The target is a haloacid dehalogenase from Bacillales: MMRPQLVLDIGGVLATNLSPLFWRLLAAEANVSEEALYSEYKRQISEHLWTGSISEEQFWEWINKHAPKLSSERARSYIDRSLQPLPALAKIAEWNDIADIHLLSNHLPAWIEPIVKPIRPYLKSVTISSEAALKKPHPEIYARAAAFIPSGSHVLFVDDQEKNIRQAASLGWRTLLADEDGQWISFVLPLLKQES

The starting design is a minibinder of 79 residues: MTKPQKAVVEAAADYYQAYKAYDKKFKAGIKESAIIPEFEALIAAMIVLHKALVNLAIEIDKKEAKEEYKKNGGKPDKQ

Folding the sequences together gives this model.
């Protein structure tokens, strides 16, 4: 019997998204416009951060140009305050009872460690954009995750962003959009048990 | 202890007890399906602890900002 394969996002699925709270906290610390700071980040930093072409240390060096008094401890606190666990995290053991679980996330390993650590025994693989040098919805990161999935498997992909869902669907994966209210959670087991 | 500090201490104690209960069964090799309730309790306790730590961090930030304000004669830090 072939176990179904569950591929999960982290942001908006297992933990809250980093934005907007993280940027709001940073802008207040730097005493600058949140909009202006975020715009500069999107232009100069974002792609490099999520694909790993700059390090976390280089990201903080860029931040410290705007907020020179920001300590490493407070900076880490802003990350931890912005990435809050979501109810789906408690379902991982139940889902793993019938499915292999894989994570596929646009993130940094160090930032998501508190979320991943307690569920790590239930994970078959973890694919993180900054380690892969690629990010969703680029097709190649899905191929990286698929390398850990047995050929011919039934795959259910869960993500909170339509663009990422569309890419997974184009690859023949079944998809489930994660709504903010968490109504999607109740559909996971029925979909995993459904033969295609 | 302040109310936020007390909340962290209580949540940490609860988390540690949930972790021990889960870890004992996990390390004993008990089937995953049989320890689902312990896992769910661990995650629930982790969520409570996370919220308590965030609340404490917010209170610390408020206290530091208030002390900087007093040092500056009731004006923003940069005057």
């Amino acid at each position: 019997m072939m176990r179904p394969q569950l591929v999960l996002d982290i942001g908006g699925v297992l933990a809250t998204n980093l934005s907007p709270l993280f940027w709001r906290l940073l802008a207040a610390e730097a005493n600058v416009s949140e909009e202006a700071l975020y715009s500069e980040y999107k232009r100069q930093i974002s792609e490099h951060l999520w694909t790993g072409s700059i390090s976390e240390e280089q990201f903080w060096e860029w931040i410290n140009k705007h907020a020179p008094k920001l300590s490493s401890e407070r900076a880490r606190s802003y990350i931890d305050r912005s990435l809050q666990p979501l109810p789906a995290l408690a379902k991982i053991a139940e889902w793993n009872d019938i499915a292999d679980i894989h994570l596929l996330s646009n993130h940094l390993p160090a930032w998501i460690e508190p979320i991943v650590k307690p569920i790590r025994p239930y994970l078959k693989s973890v694919t993180i954009s900054s380690e892969a040098a690629l990010k969703k919805p680029h097709p190649e990161i899905y191929a990286r995750a698929a390398a850990f999935i047995p050929s011919g498997s039934h795959v259910l992909f869960v993500d909170d962003q339509e663009k990422n869902i569309r890419q997974a669907a184009s690859l023949g994966w079944r998809t489930l959009l994660a709504d903010e209210d968490g109504q999607w959670i109740s559909f996971v087991l029925p979909l995993l048990k459904q033969e295609s | 202890m302040t109310k936020p500090q007390k909340a962290v201490v209580e949540a940490a104690a609860d988390y540690y007890q949930a972790y021990k209960a889960y870890d004992k069964k996990f390390k004993a090799g008990i089937k995953e399906s049989a320890i689902i309730p312990e896992f769910e309790a661990l995650i629930a306790a982790m969520i409570v602890l996370h919220k308590a730590l965030v609340n404490l961090a917010i209170e610390i930030d408020k206290k530091e900002a208030k002390e900087e304000y007093k040092k500056n004669g009731g004006k923003p830090d940069k005057q």

The site is a largely nonpolar strip of the target, running from Pro85 over Leu89, Ala90, Ile92 and Ala93 to Pro118, Ile119 and Tyr122. The target's Arg74, Asp80 and Arg81 lie toward one end, and its Glu94 and Asp97 toward the other. The binder lays its second helix along this strip, while its first helix contributes Tyr22 and Phe26. All structures and binding changes described here are computed predictions, not laboratory measurements. Each round modifies the best design so far, called the reference.

The first round puts lysine in place of the binder's His50, and computed binding goes up sharply. The histidine hydrogen-bonds to the backbone of target Asp80 and rests against Gln84 and Pro85. Lysine keeps only the Pro85 contact, while binder Glu32 newly touches target Asn96. These contacts do not explain so large a gain. The variant becomes the reference.

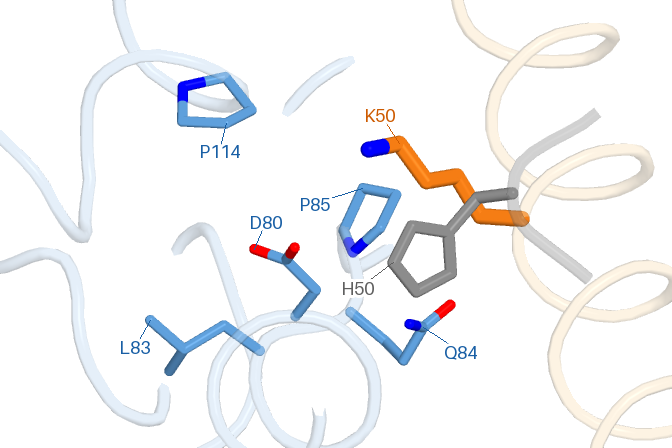
Lysine (orange) in place of His50 (gray), with target residues in blue, including Asp80, Gln84 and Pro85. These views use one predicted model apiece and draw its polar contacts as dashes; the text goes by what most predictions agree on, which may be fewer bonds.

Alanine in place of Phe39 brings a large predicted loss. The phenyl ring sits among target Ala90, Ile92, Ala93, Ile119 and Tyr122, and without it the binder cannot be placed reliably. A methyl group is probably too small to fill this hydrophobic hollow.

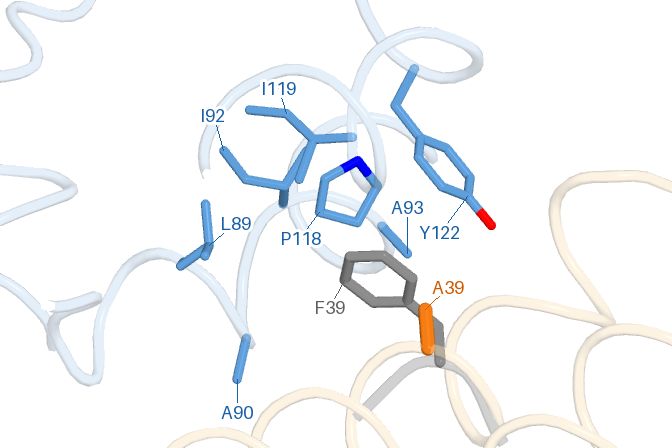
Alanine in place of Phe39, overlaid on the reference pose near target Ile92, Ile119 and Tyr122.

With leucine in place of Phe39 and glutamate in place of Asp61, the design is far less likely to bind, by the model. No dependable arrangement emerges. Leucine lacks the broad, flat face of the ring, and glutamate lengthens a side chain that forms salt bridges with target Arg74 and Arg81. This round alone cannot separate their effects.

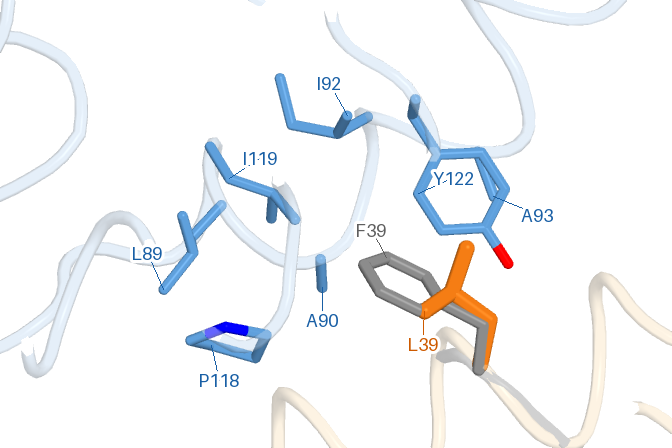
Leucine in place of Phe39, overlaid on the reference pose near target Ala90, Ile92 and Tyr122.

Tyrosine in place of Leu42 and phenylalanine in place of Met46 give a predicted gain. Leu42 has no steady partner, whereas the tyrosine lies against target Pro118. At position 46, phenylalanine keeps the methionine's contact with target Pro85 and exchanges Pro118 for Leu89. Aromatic rings pack well against prolines, which may explain the benefit, though neither substitution is tested alone. Both enter the reference.

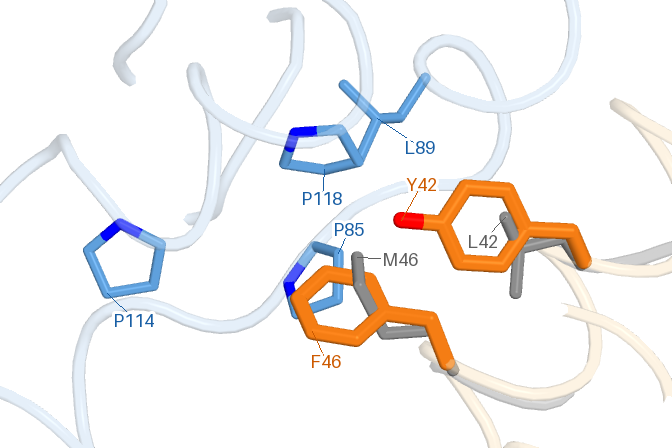
Tyrosine in place of Leu42 and phenylalanine in place of Met46, beside target Pro85, Leu89 and Pro118.

With tryptophan in place of Ile47, computed binding goes down steeply. The isoleucine rests on target Pro85, and the variant has no well-defined position on the target. The bulky indole may not fit against this loop.

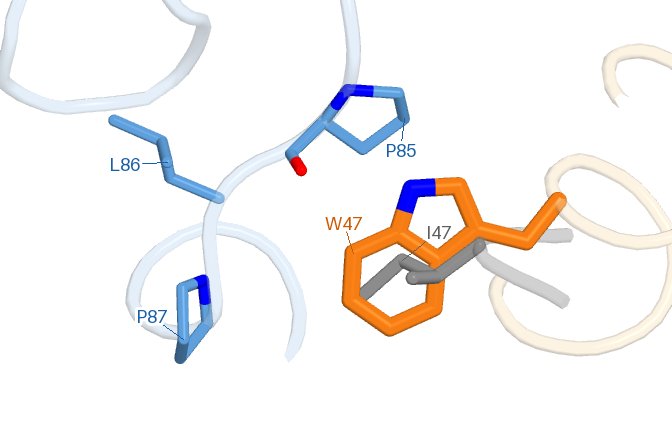
Tryptophan in place of Ile47, beside target Pro85, Leu86 and Pro87.

Valine in place of Ile36 and glutamine in place of Ile58 leave computed binding about level. Valine covers target Ala93 and Glu94 as isoleucine does, and position 58 gives up only a glancing touch on target Arg81. Contacts appear elsewhere, including a salt bridge from binder Glu40 to target Lys91, but bring no net advantage. The reference stands.

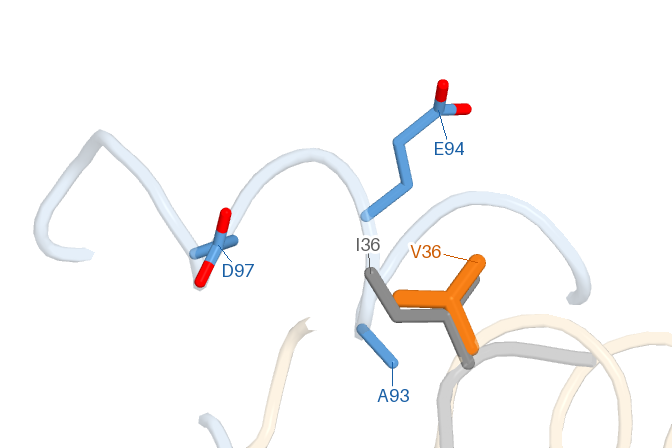
Valine in place of Ile36, facing target Ala93, Glu94 and Asp97.

The next round puts leucine in place of Val54 and proline in place of Glu64, and the modelled interface improves. Leucine retains valine's contacts with target Arg81 and Gln84 and also reaches Leu21. The proline, in a loop, gives up a salt bridge to target Arg74. Binder Lys50 now hydrogen-bonds to the backbone of target Asp80, and the binder backbone at Lys50 and Lys51 bonds to target Gln84. Closer seating of the helix may outweigh the lost charge pair, but the credit cannot be divided. Both substitutions are carried forward.

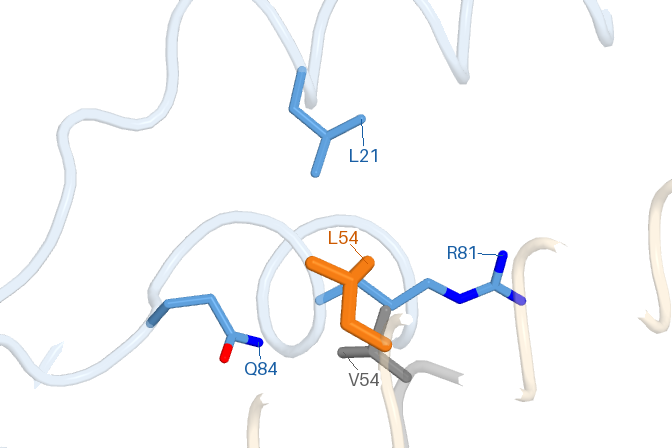
Leucine in place of Val54, among target Leu21, Arg81 and Gln84.

Glutamate in place of Asp61, now alone, makes no appreciable difference to predicted binding. The salt bridge to target Arg81 survives while that to Arg74 is lost, and the reference keeps aspartate. This tolerance suggests that leucine at 39 caused the loss when the two were paired.

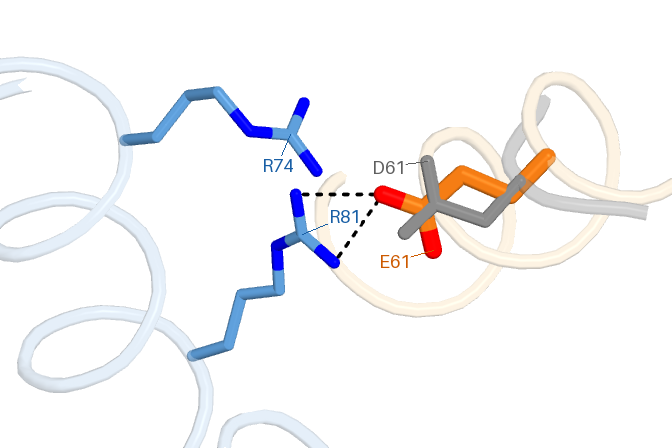
Glutamate in place of Asp61, near target Arg74 and Arg81.

Methionine in place of Phe26, together with glutamine in place of Asp61, makes a much poorer predicted binder. The model finds no trustworthy placement for it. Methionine removes the ring that covers target Pro121, and glutamine removes the charge that pairs with target Arg74 and Arg81. Either could be responsible.

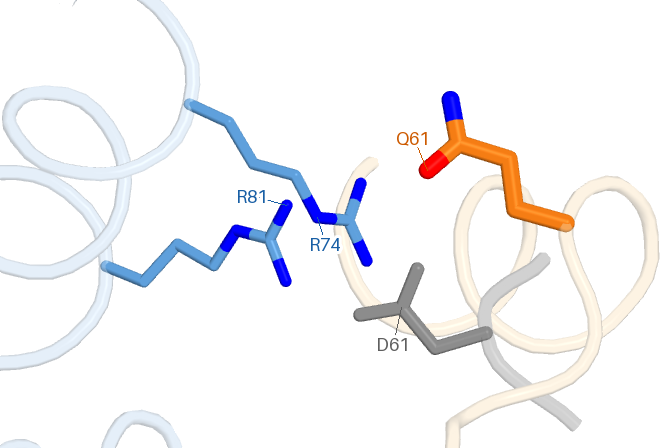
Glutamine in place of Asp61, overlaid on the reference pose near target Arg74 and Arg81.

With tyrosine in place of Phe46 and leucine in place of Asp61, the modelled interface deteriorates severely. Tyrosine still touches target Pro85 and Leu89 and adds a hydrogen bond to the backbone of Pro114. Leucine trades the arginine salt bridges for contact with target Leu25. The binder shifts, and its Phe39 loses target Ile92. The missing negative charge is a plausible cause, shared with the preceding round, although the new hydroxyl may also displace the helix.

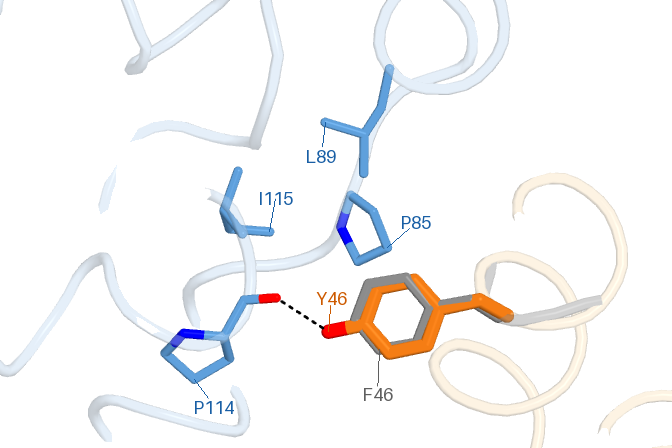
Tyrosine in place of Phe46, beside target Pro85, Leu89 and Pro114.

Valine in place of Ile36 and arginine in place of Lys50 hold computed binding roughly steady. Valine loses touch with target Asp97. Arginine gives up the lysine's salt bridge to target Asp80 and its Gln84 contacts, but bonds to the backbones of Asp80 and Leu83 and stays against Pro85. Binder Leu54 also loses target Leu21. Either long, basic side chain seems able to serve this loop, and the reference is unchanged.

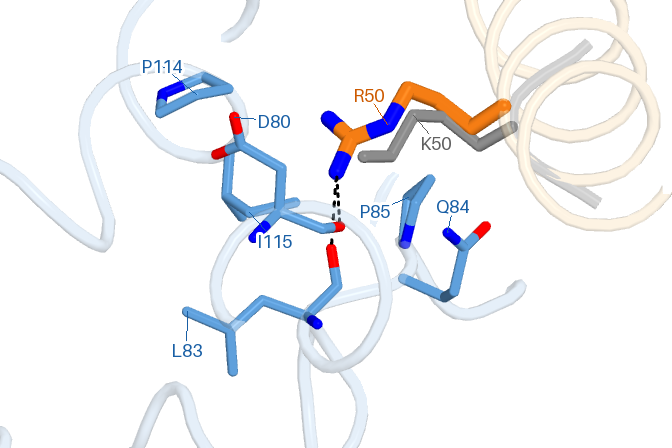
Arginine in place of Lys50, near target Asp80, Leu83, Gln84 and Pro85.

Tyrosine in place of Ile36 and glutamine in place of Ala57 produce a predicted loss. Both keep the earlier packing partners, and the tyrosine adds a hydrogen bond to target Asp97. However, binder Phe39 loses target Ile119, and binder Asp61 loses its bridge to target Arg74. The larger side chains may ease the helix away from more valuable contacts.

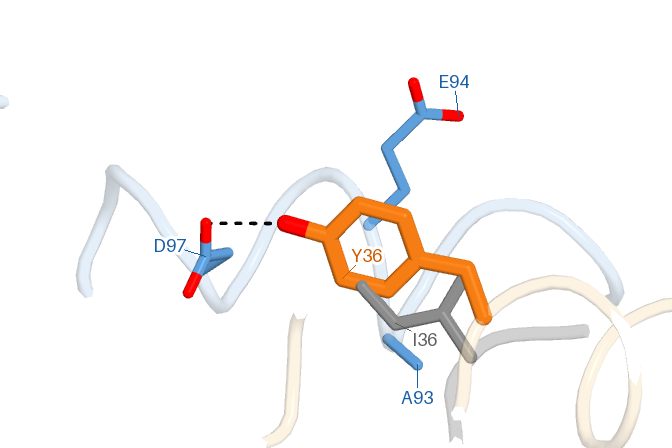
Tyrosine in place of Ile36, facing target Ala93, Glu94 and Asp97.

Threonine in place of Lys50 and glutamate in place of Leu54 send computed binding far down. The binder's position becomes uncertain. Threonine is probably too short to reach target Asp80, and glutamate puts a charge where leucine meets target Leu21, Arg81 and Gln84. The nearby arginine apparently does not compensate for the combined change.

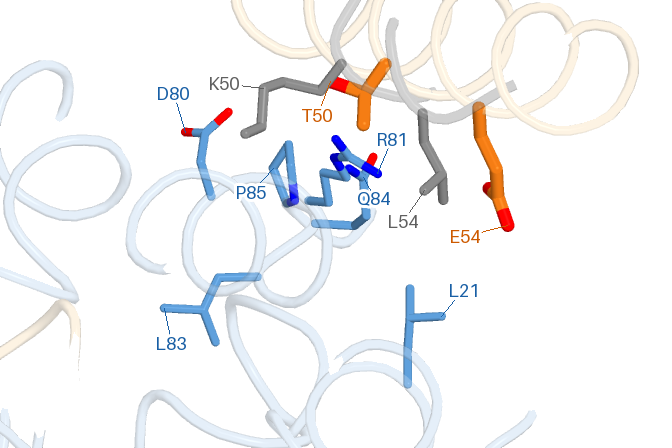
Threonine in place of Lys50 and glutamate in place of Leu54, overlaid on the reference pose near target Leu21, Asp80 and Arg81.

Leucine in place of Ile47 leaves the design much less likely to bind, by the model. Isoleucine lies against target Pro85, yet its isomer yields no reliable complex. Since tryptophan also fares badly, the position may need isoleucine's particular branched shape, though so modest a contact hardly explains the size of the loss.

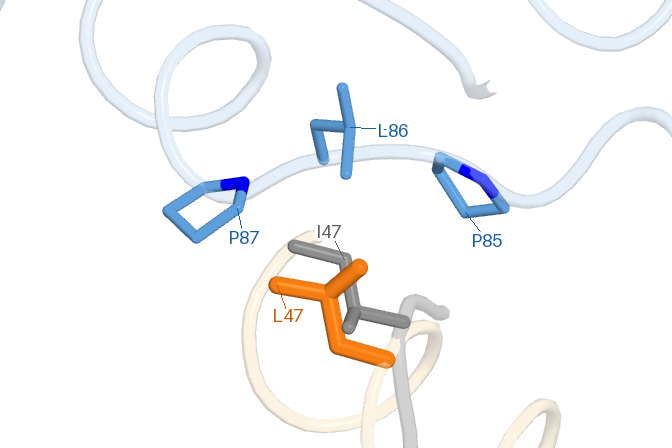
Leucine in place of Ile47, overlaid on the reference pose near target Pro85, Leu86 and Pro87.

Proline in place of Ile36 and tyrosine in place of Ile43 cause a heavy predicted loss. No convincing binding geometry remains. Proline may distort the helix where it meets target Ala93, Glu94 and Asp97, while tyrosine may crowd the space that Ile43 fills among target Leu89, Ala90 and Pro118.

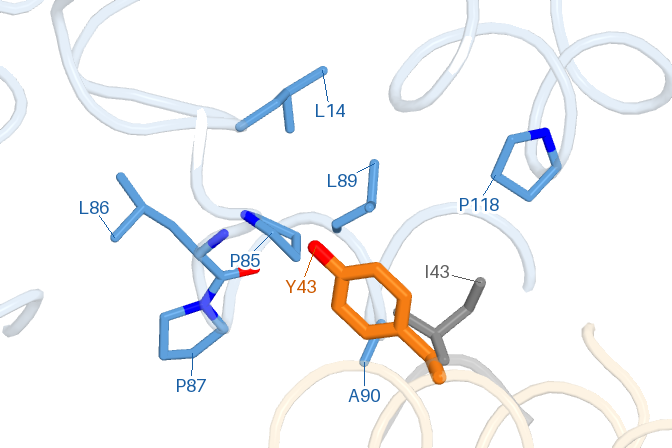
Tyrosine in place of Ile43, overlaid on the reference pose near target Leu89, Ala90 and Pro118.

With tyrosine in place of Phe39 and methionine in place of Phe46, the design is a far poorer predicted binder. It moves to another surface, where its Tyr39 touches target Leu176 and Phe187 and hydrogen-bonds to Asp179, and its Met46 only grazes target Leu177. Methionine at 46 is compatible with the original site in earlier designs, so suspicion falls on the hydroxyl, which would be costly to bury in the nonpolar hollow.

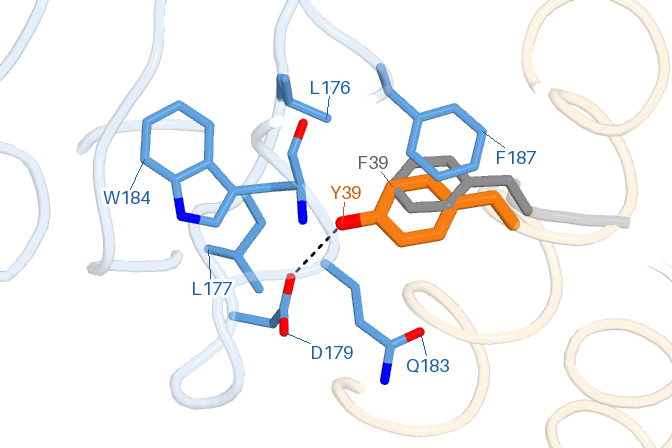
Tyrosine in place of Phe39, with the reference overlaid on the new pose near target Leu176, Asp179 and Phe187.

The best design overall comes from the seventh round. It carries Tyr42, Phe46, Lys50, Leu54 and Pro64, has a confidently modelled interface, and is a far better predicted binder than the start.

Its sequence is: MTKPQKAVVEAAADYYQAYKAYDKKFKAGIKESAIIPEFEAYIAAFIVLKKALLNLAIEIDKKPAKEEYKKNGGKPDKQ

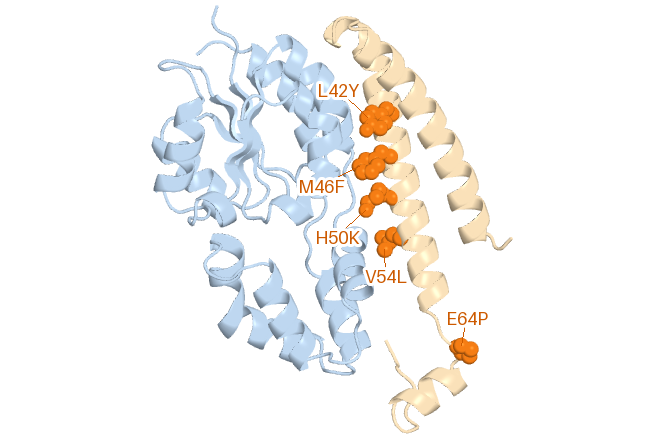
The final complex, with the target pale blue, the binder pale orange and the side chains that differ from the start as orange spheres.

Against this target, the predictions favor a helix with a closely fitted nonpolar face: phenylalanine at 39 in the hollow by target Ile92 and Ile119, isoleucine at 47 on target Pro85, and probably a compact hydrophobic residue at 43. They also favor the aromatic pair Tyr42 and Phe46 against the target's prolines, and Leu54 toward target Leu21, although that leucine is tested only alongside Pro64. The polar end appears to suit a long basic residue at 50, near target Asp80, and an acidic one at 61, facing the target's arginines. Position 36 accepts isoleucine or valine.

The predictions disfavor shrinking Phe39 or reshaping Ile47. Paired substitutions also caution against a hydroxyl at 39, a neutral residue at 61, a charge at 54, proline within the helix, and extra bulk at 36, 43 or 57. An added hydrogen bond is not expected to help when the packing around Phe39 and the charge pairing at 61 are disturbed along with it.